How does a small protein grip a surface that is both charged and greasy? On very short patch repair endonuclease, our site mixes arginines and lysines with aromatic rings, so a binder must cover the rings without stranding the charges away from water. Every structure and outcome here is computed, and none has been measured.

The target sequence is: MADSLSPEGRSQLMSRVRGKGNQSTEMRMIAILRDAGITGWRRNQDLAGRPDFLFRPERVALFVDGCFWHGCPKCYRRPKSNQAFWDEKIRKNTARDRAVNRELKRKGWIVVRVWEHELKAPGKVAGKIRRALSRS

Our starting minibinder, 76 residues long, is: MSGFEKAEMILSLFDDPQFKKFAKENSKMVDFLLEVMGKSFEKYINGKLSEEDLEDVAGIVFNAFDDEFGEWLKNQ

Co-folded model of the target and the binder:
């Protein structure tokens, strides 16, 4: 814990936080997919933007976006201080999201983005995914 | 906002040179708050803290940083 202030210690903690957060989000989405009988998905694939899930036959790329980091219009609240710093972080992330979407679409992928808060409404999420899968 | 996102926000502050300066000038407080967050995360990993409790602790830590750094910025 004393090493948490070192660059190395903070980097290790960040890696662990991101890894566990990704795992938690993936488990929630897997539960939704299983409960809806949606199969054929794969995780941890090399594709532009590293989608959370891929449906290769249907060429659907699925992202589960954190509401803060990806600027969810419903959930995002600017922190009270240092607003220019946070605005720039969010701007960079949303610009990257748009670029990833364009690249995947050029390569023939249908892109589906789901907000993390939307996972609380699994039926709506499943419906969105099924529509994308049927358009392929 | 999940506790994981809040923890990521806290750690990302160290990308900001002004926050680094603040942290050097306030190292006891910053070290303590990072220790609280890290110990809470370890308890969560070990099944001794709920995800909801992790979210609450991360929120308290982030708000403390946001308040103190915000006040520090007013005096720069």
């Amino acid at each position: 814990m004393a090493d948490s202030l070192s660059p190395e210690g903070r980097s290790q903690l960040m890696s662990r936080v991101r890894g566990k957060g990704n795992q938690s989000t993936e488990m929630r989405m897997i539960a939704i997919l299983r409960d809806a009988g949606i199969t054929g998905w794969r995780r941890n694939q090399d594709l532009a933007g590293r989608p959370d899930f891929l449906f290769r036959p249907e060429r659907v790329a699925l992202f589960v976006d954190g509401c803060f980091w990806h600027g969810c219009p419903k959930c995002y609240r600017r922190p009270k201080s240092n607003q220019a710093f946070w605005d720039e972080k969010i701007r960079k992330n949303t610009a990257r999201d748009r670029a990833v979407n364009r690249e995947l679409k050029r390569k023939g992928w249908i892109v589906v983005r789901v907000w993390e808060h939307e996972l609380k409404a699994p039926g709506k999420v499943a419906g969105k995914i099924r529509r994308a899968l049927s358009r392929s | 906002m999940s506790g994981f996102e809040k923890a990521e926000m806290i750690l990302s502050l160290f990308d900001d040179p002004q926050f680094k300066k603040f942290a050097k000038e306030n190292s006891k407080m910053v070290d303590f708050l990072l220790e609280v967050m890290g110990k809470s995360f370890e308890k969560y990993i070990n099944g001794k803290l709920s995800e909801e409790d992790l979210e609450d602790v991360a929120g308290i830590v982030f708000n403390a940083f946001d308040d103190e750094f915000g006040e520090w910025l007013k005096n720069q």

Binder helix 1 runs from the target's Phe68 and Trp69 toward its Trp86, helix 3 meets the target's N-terminal region, and helix 4 lies against the target loop from Pro79 to Asn82. Each mutant is made from, and compared with, the best design so far, which I call the reference.

We begin with phenylalanine 4 to glycine and glutamate 5 to leucine. The phenylalanine rests on target Lys20 and Gly21, while the glutamate hydrogen-bonds to the target backbone at Cys67, Phe68 and Trp69. Computed binding goes down sharply, and no reliable pose emerges. Glycine offers no ring and leucine's side chain accepts no hydrogen bonds, so either loss could be responsible.

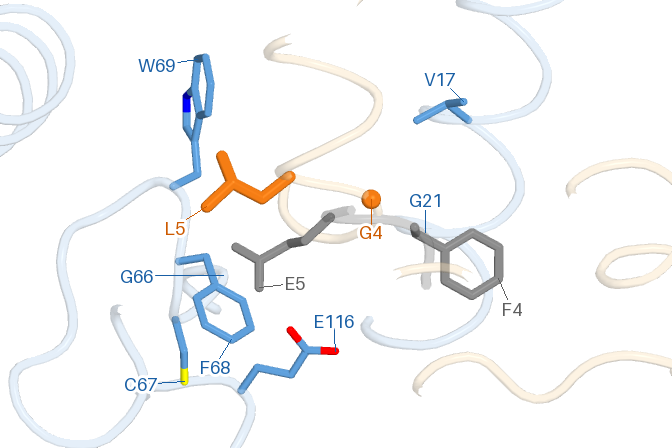
Phenylalanine 4 to glycine and glutamate 5 to leucine, with old side chains gray, new ones orange, and target residues, including Gly21, Phe68 and Trp69, blue. Here and below, any dashes link polar atoms that lie close in one sampled model; only those that persist from model to model count as bonds in the text.

Now take leucine 11 to phenylalanine with aspartate 66 to asparagine. The leucine sits among target Arg10, Leu13 and Met14, and the aspartate hydrogen-bonds to target Lys80 and Ser81. This mutant ranks far worse and cannot be placed with confidence. The ring may be too bulky, or the neutral amide a poorer partner for the loop.

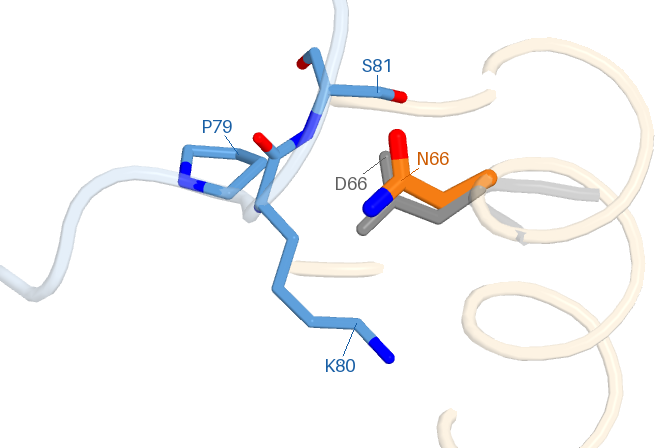
Aspartate 66 to asparagine, overlaid on the earlier pose beside target Pro79, Lys80 and Ser81.

What about leucine 13 to glutamine, on its own? This binder leucine leans on target Trp86. Predicted affinity decreases steeply, leaving no trustworthy complex to inspect. My inference is that a polar amide is a poor substitute for hydrocarbon against that indole ring.

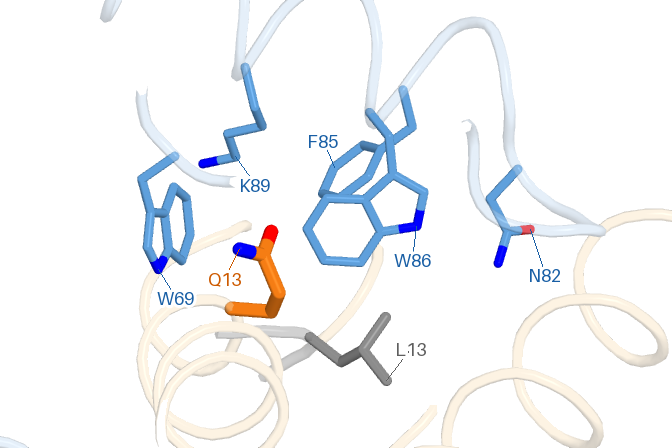
Leucine 13 to glutamine, near target Phe85 and Trp86.

The next mutant combines glutamate 5 to alanine, glutamate 8 to lysine, methionine 9 to leucine and isoleucine 10 to valine. On the binder, Glu5 holds the target backbone, Glu8 pairs with target Arg18 and hydrogen-bonds to Trp69, Met9 touches target Phe68, Trp69 and Trp86, and Ile10 has no lasting partner. The set is strongly disfavored by the calculation, and its placement is uncertain. Putting lysine beside an arginine looks costly, though I cannot separate that from the other changes.

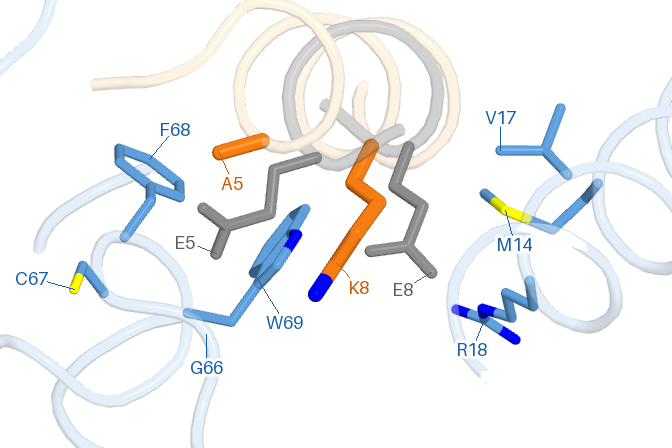
Glutamate 5 to alanine and glutamate 8 to lysine, overlaid on the earlier pose near target Arg18, Phe68 and Trp69.

Consider leucine 13 to phenylalanine, aspartate 16 to glutamate, phenylalanine 62 to glutamine and aspartate 66 to histidine. Binder Leu13 and Phe62 both touch target Trp86, while the two aspartates hydrogen-bond to the nearby target loop. We get a much weaker expected binder with no dependable pose, perhaps because packing and hydrogen bonding are disturbed together.

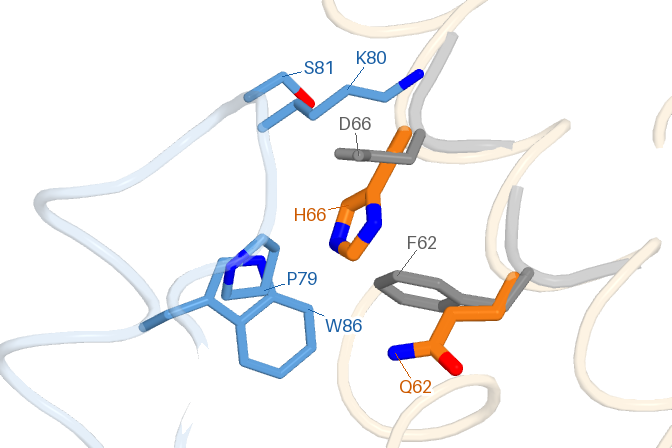
Phenylalanine 62 to glutamine and aspartate 66 to histidine, overlaid on the earlier pose near target Pro79, Ser81 and Trp86.

Next come phenylalanine 14 to tyrosine, aspartate 15 to glutamate, serine 27 to threonine and aspartate 66 to phenylalanine. In that order, the originals lie against target Arg10, form a salt bridge with Lys89, graze Leu5 and hold the loop at Lys80 and Ser81. Computed binding goes far down, and the model cannot settle on a complex. I suspect the phenylalanine at 66, whose ring cannot reproduce the aspartate's hydrogen bonds, but the milder replacements could also contribute.

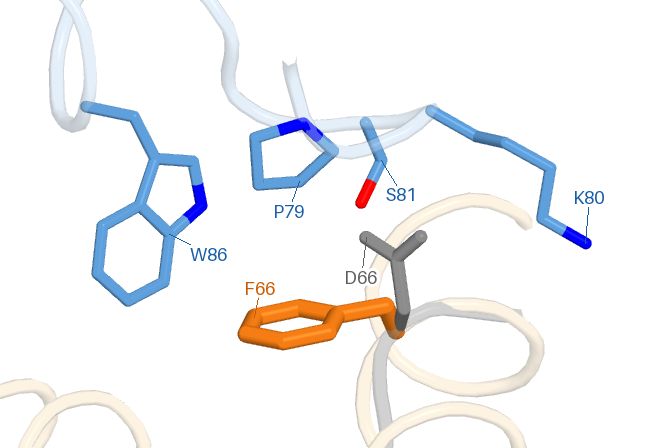
Aspartate 66 to phenylalanine, overlaid on the earlier pose by target Lys80, Ser81 and Trp86.

Suppose we change valine 30 to alanine and lysine 39 to glycine. The valine has no steady target contact, and the lysine only brushes target Met1. The pair ranks far worse, without a credible pose. Contacts do not explain this, although a smaller side chain and a flexible glycine might destabilize helix 3.

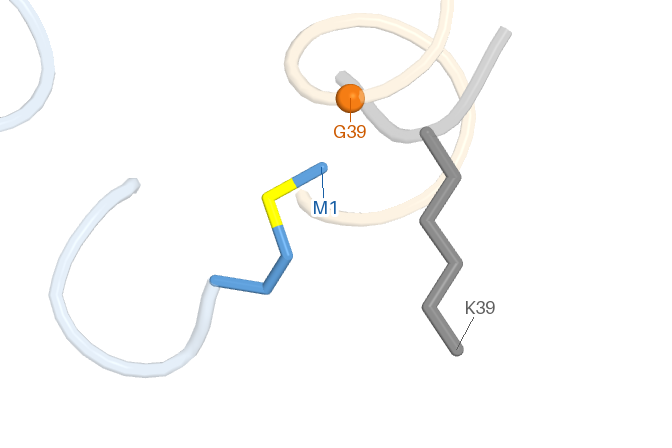
Lysine 39 to glycine, overlaid on the earlier pose near target Met1.

Another mutant carries glutamate 5 to phenylalanine, methionine 9 to valine, serine 12 to tryptophan and leucine 73 to isoleucine. Binder Glu5 and Met9 engage target Phe68 and Trp69; the serine lightly touches a patch including target Phe85 and Trp86, and the leucine skims target Asn82. Predicted affinity decreases greatly, and the new contacts cannot be read reliably. Lost hydrogen bonds and crowding by large rings are both plausible causes.

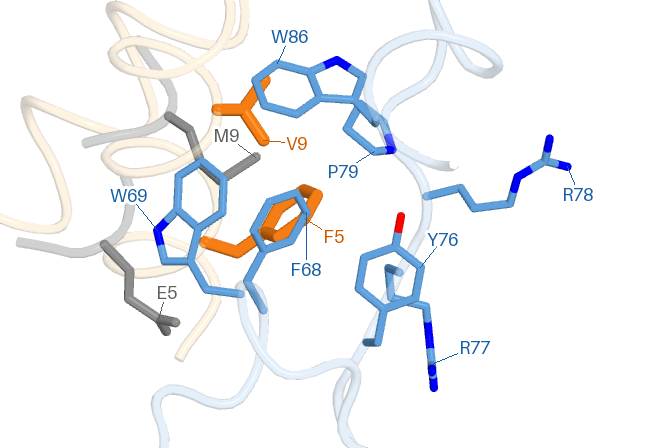
Glutamate 5 to phenylalanine and methionine 9 to valine, overlaid on the earlier pose near target Phe68, Trp69 and Trp86.

What about leucine 13 to methionine, on its own? Again, the leucine's partner is target Trp86. Computed binding goes up sharply, and this mutant becomes the reference. Methionine touches the same tryptophan, so the gain presumably lies in fit: its flexible, sulfur-containing chain may adapt to the ring better than branched leucine, without glutamine's polarity.

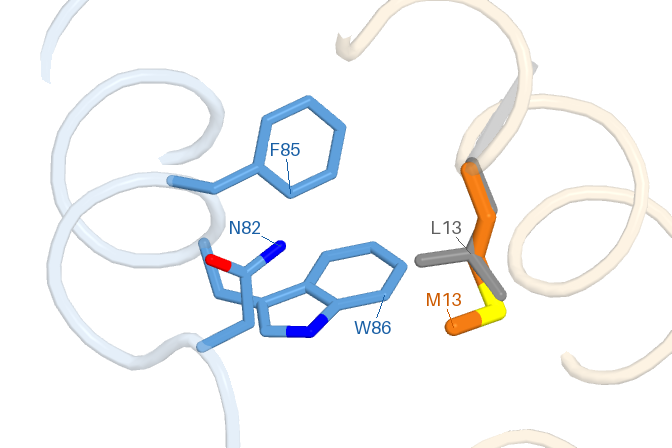
Leucine 13 to methionine, near target Asn82, Phe85 and Trp86.

Keeping that methionine, we try glutamate 5 to histidine, phenylalanine 14 to alanine, phenylalanine 69 to histidine and leucine 73 to isoleucine. The glutamate holds the backbone around target Phe68, binder Phe14 covers target Arg10, and the other two meet target Asn82, the leucine only faintly. The calculation heavily disfavors this mutant and finds no convincing pose. Removing binder Glu5 may matter, though it never happens in isolation.

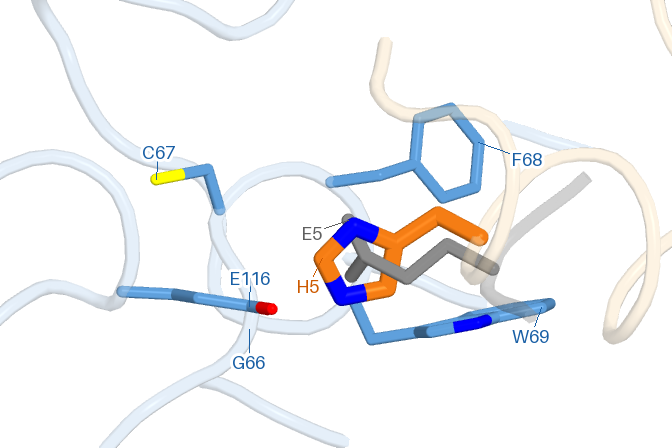
Glutamate 5 to histidine, overlaid on the earlier pose near target Cys67, Phe68 and Trp69.

Now look at aspartate 31 to asparagine, where the acid lies against target Leu5. The mutant ranks far worse. The pose shifts and the asparagine keeps no regular contact; elsewhere, binder Glu5 loses its hydrogen bond to the target's Trp69 backbone, and binder Asp67 its salt bridge to target Lys80. Since size hardly changes, the negative charge may help orient the binder on this basic surface.

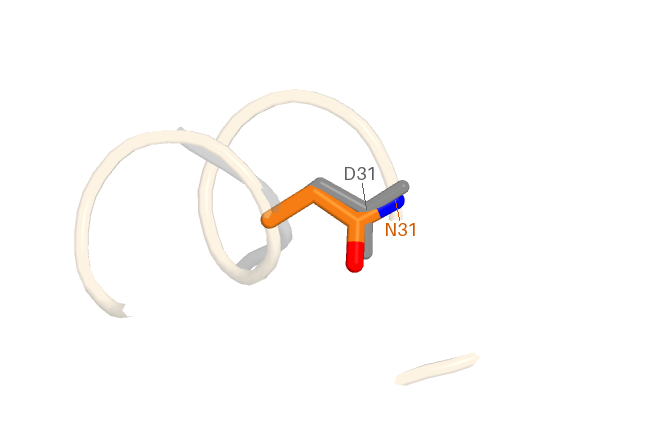
Aspartate 31 to asparagine, with the old binder overlaid on the new pose and no target residue near enough to draw.

Further along helix 3 is isoleucine 45 to leucine. The isoleucine just reaches target Arg16 and Lys20. Predicted affinity decreases. Leucine settles against that lysine while binder Phe41 loses touch with it, so we may be trading a more useful contact for a lesser one.

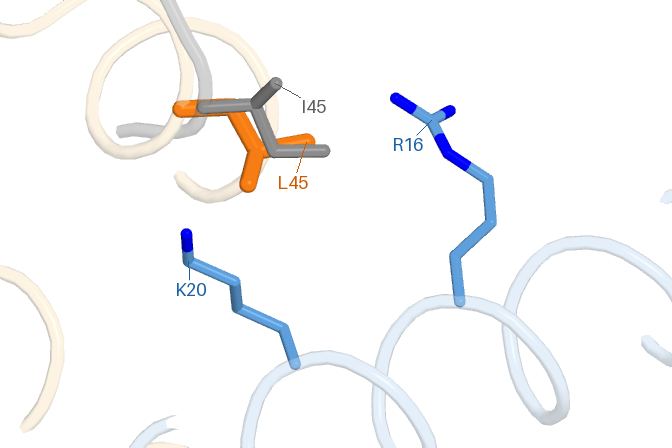
Isoleucine 45 to leucine, beside target Arg16 and Lys20.

Then we have alanine 7 to isoleucine with glutamate 35 to lysine. The alanine touches target Val17, and the glutamate has no consistent target partner. This pair is favored by the calculation, and both replacements join the reference. Binder Ile7 stays on Val17, now accompanied by Phe4, and binder Ser12 closes onto target Trp86, while the new lysine remains unengaged. Fuller hydrophobic packing around the valine is a likely explanation, though neither replacement is tested alone.

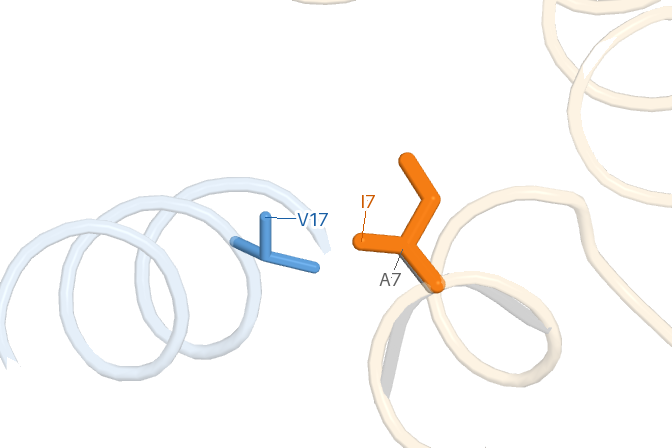
Alanine 7 to isoleucine, beside target Val17.

On that background, take methionine 37 to leucine, isoleucine 45 to leucine, glycine 70 to aspartate and leucine 73 to glutamine. The isoleucine now rests on target Lys20; the others graze target Leu13, Ser81 and Asn82, respectively. Computed binding goes down. The new aspartate meets target Lys80 and Ser81, and the glutamine hydrogen-bonds to the Asn82 backbone. But binder Ser12 draws back from target Trp86, and binder Asp66 loses its backbone hydrogen bond to target Ser81. Such losses may outweigh the gains, and leucine at 45 is already disfavored on its own.

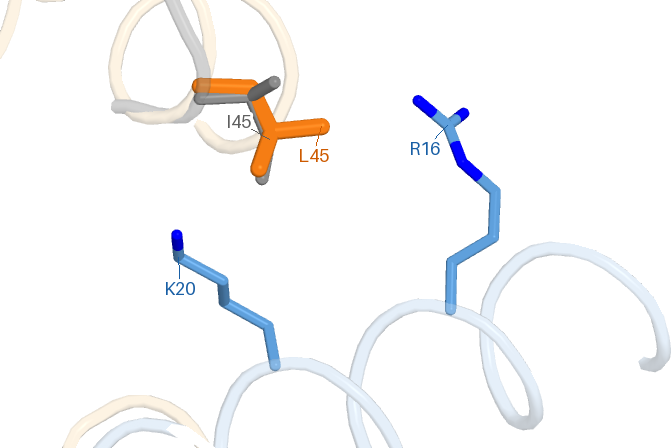
Isoleucine 45 to leucine in this combination, with target Arg16 and Lys20.

Now pair leucine 11 to methionine with aspartate 31 to histidine. The leucine contacts target Arg10, Leu13 and Met14, and the aspartate target Leu5. This is expected to be a much weaker binder. Both new residues keep those partners, yet packing is lost between binder Ser12 and target Trp86, and between binder Asp15 and target Phe85 and Lys89. Losing the charge at 31 again fits the outcome, but the methionine may share the blame.

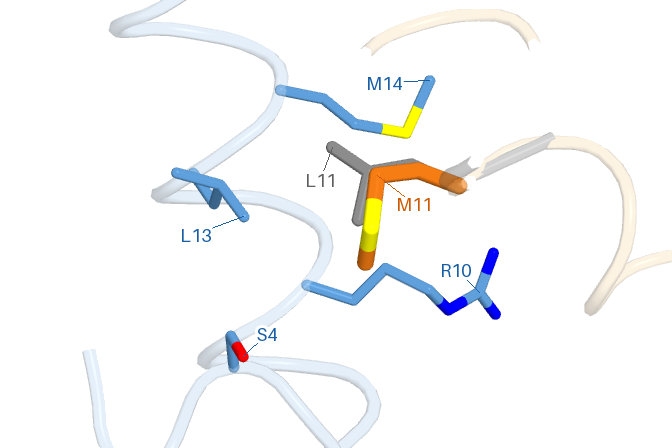
Leucine 11 to methionine, among target Arg10, Leu13 and Met14.

Consider methionine 1 to proline, serine 12 to threonine, glycine 38 to glutamate and glycine 70 to aspartate. The methionine touches target Phe68 and the serine target Trp86; binder Gly38 has no stable partner, and Gly70 skims target Ser81. Predicted affinity increases, and all four are carried forward. Proline keeps the Phe68 contact, threonine nestles among target Trp69, Phe85, Trp86 and Lys89, glutamate hydrogen-bonds to target Ser4, and aspartate lies against target Lys80 and Ser81. Some contacts lapse, including binder Met9 with target Trp86. Threonine's extra methyl may fill an aromatic hollow while the acids complement the basic site, but no single replacement can claim the gain.

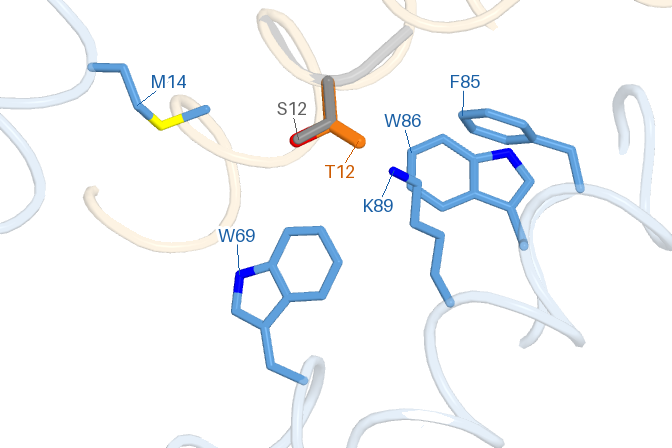
Serine 12 to threonine, among target Trp69, Phe85, Trp86 and Lys89.

That mutant is our best overall, carrying Pro1, Ile7, Thr12, Met13, Lys35, Glu38 and Asp70. It ranks far better than the start, with a confidently predicted interface.

Its sequence is: PSGFEKIEMILTMFDDPQFKKFAKENSKMVDFLLKVMEKSFEKYINGKLSEEDLEDVAGIVFNAFDDEFDEWLKNQ

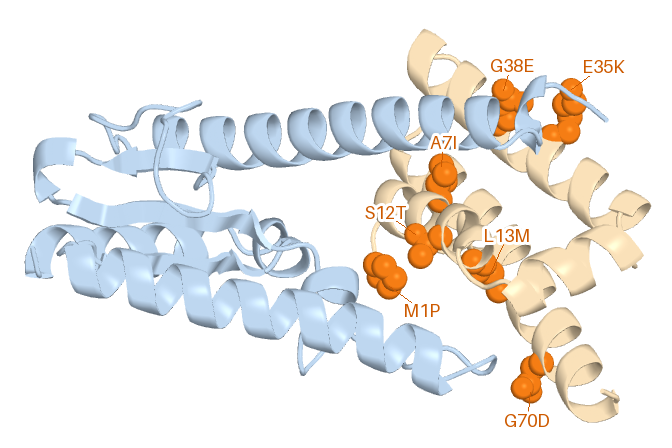
The whole final complex, with the target pale blue, the binder pale orange, and side chains that differ from the start as orange spheres.

So what does this target want? The predictions favor a largely nonpolar face on binder helix 1, most clearly methionine at 13 against target Trp86. The best design also puts Thr12 among the target's aromatic rings, Phe4 and Ile7 on target Val17, and Leu11 against target Leu13 and Met14, with binder Phe41 and Phe62 extending the packing from the other helices.

Around that face, the favored designs keep acids: Glu5 for the backbone around target Phe68, Glu8 for target Trp69, Asp66 for the target loop, and Asp15, Glu42 and Asp67 for target Lys89, Arg16 and Lys80. Their support comes from modelled contacts and, for some, combined replacements, whereas binder Asp31 is backed by a single replacement.

The predictions argue against glutamine at binder position 13, neutralizing 31 and leucine at 45. More tentatively, they discourage removing the hydrogen-bonding acids, forcing large rings into 11 or 12, and introducing glycine into helices. They favor closely fitted side chains on the greasy patches, with the surrounding carboxylates left in place.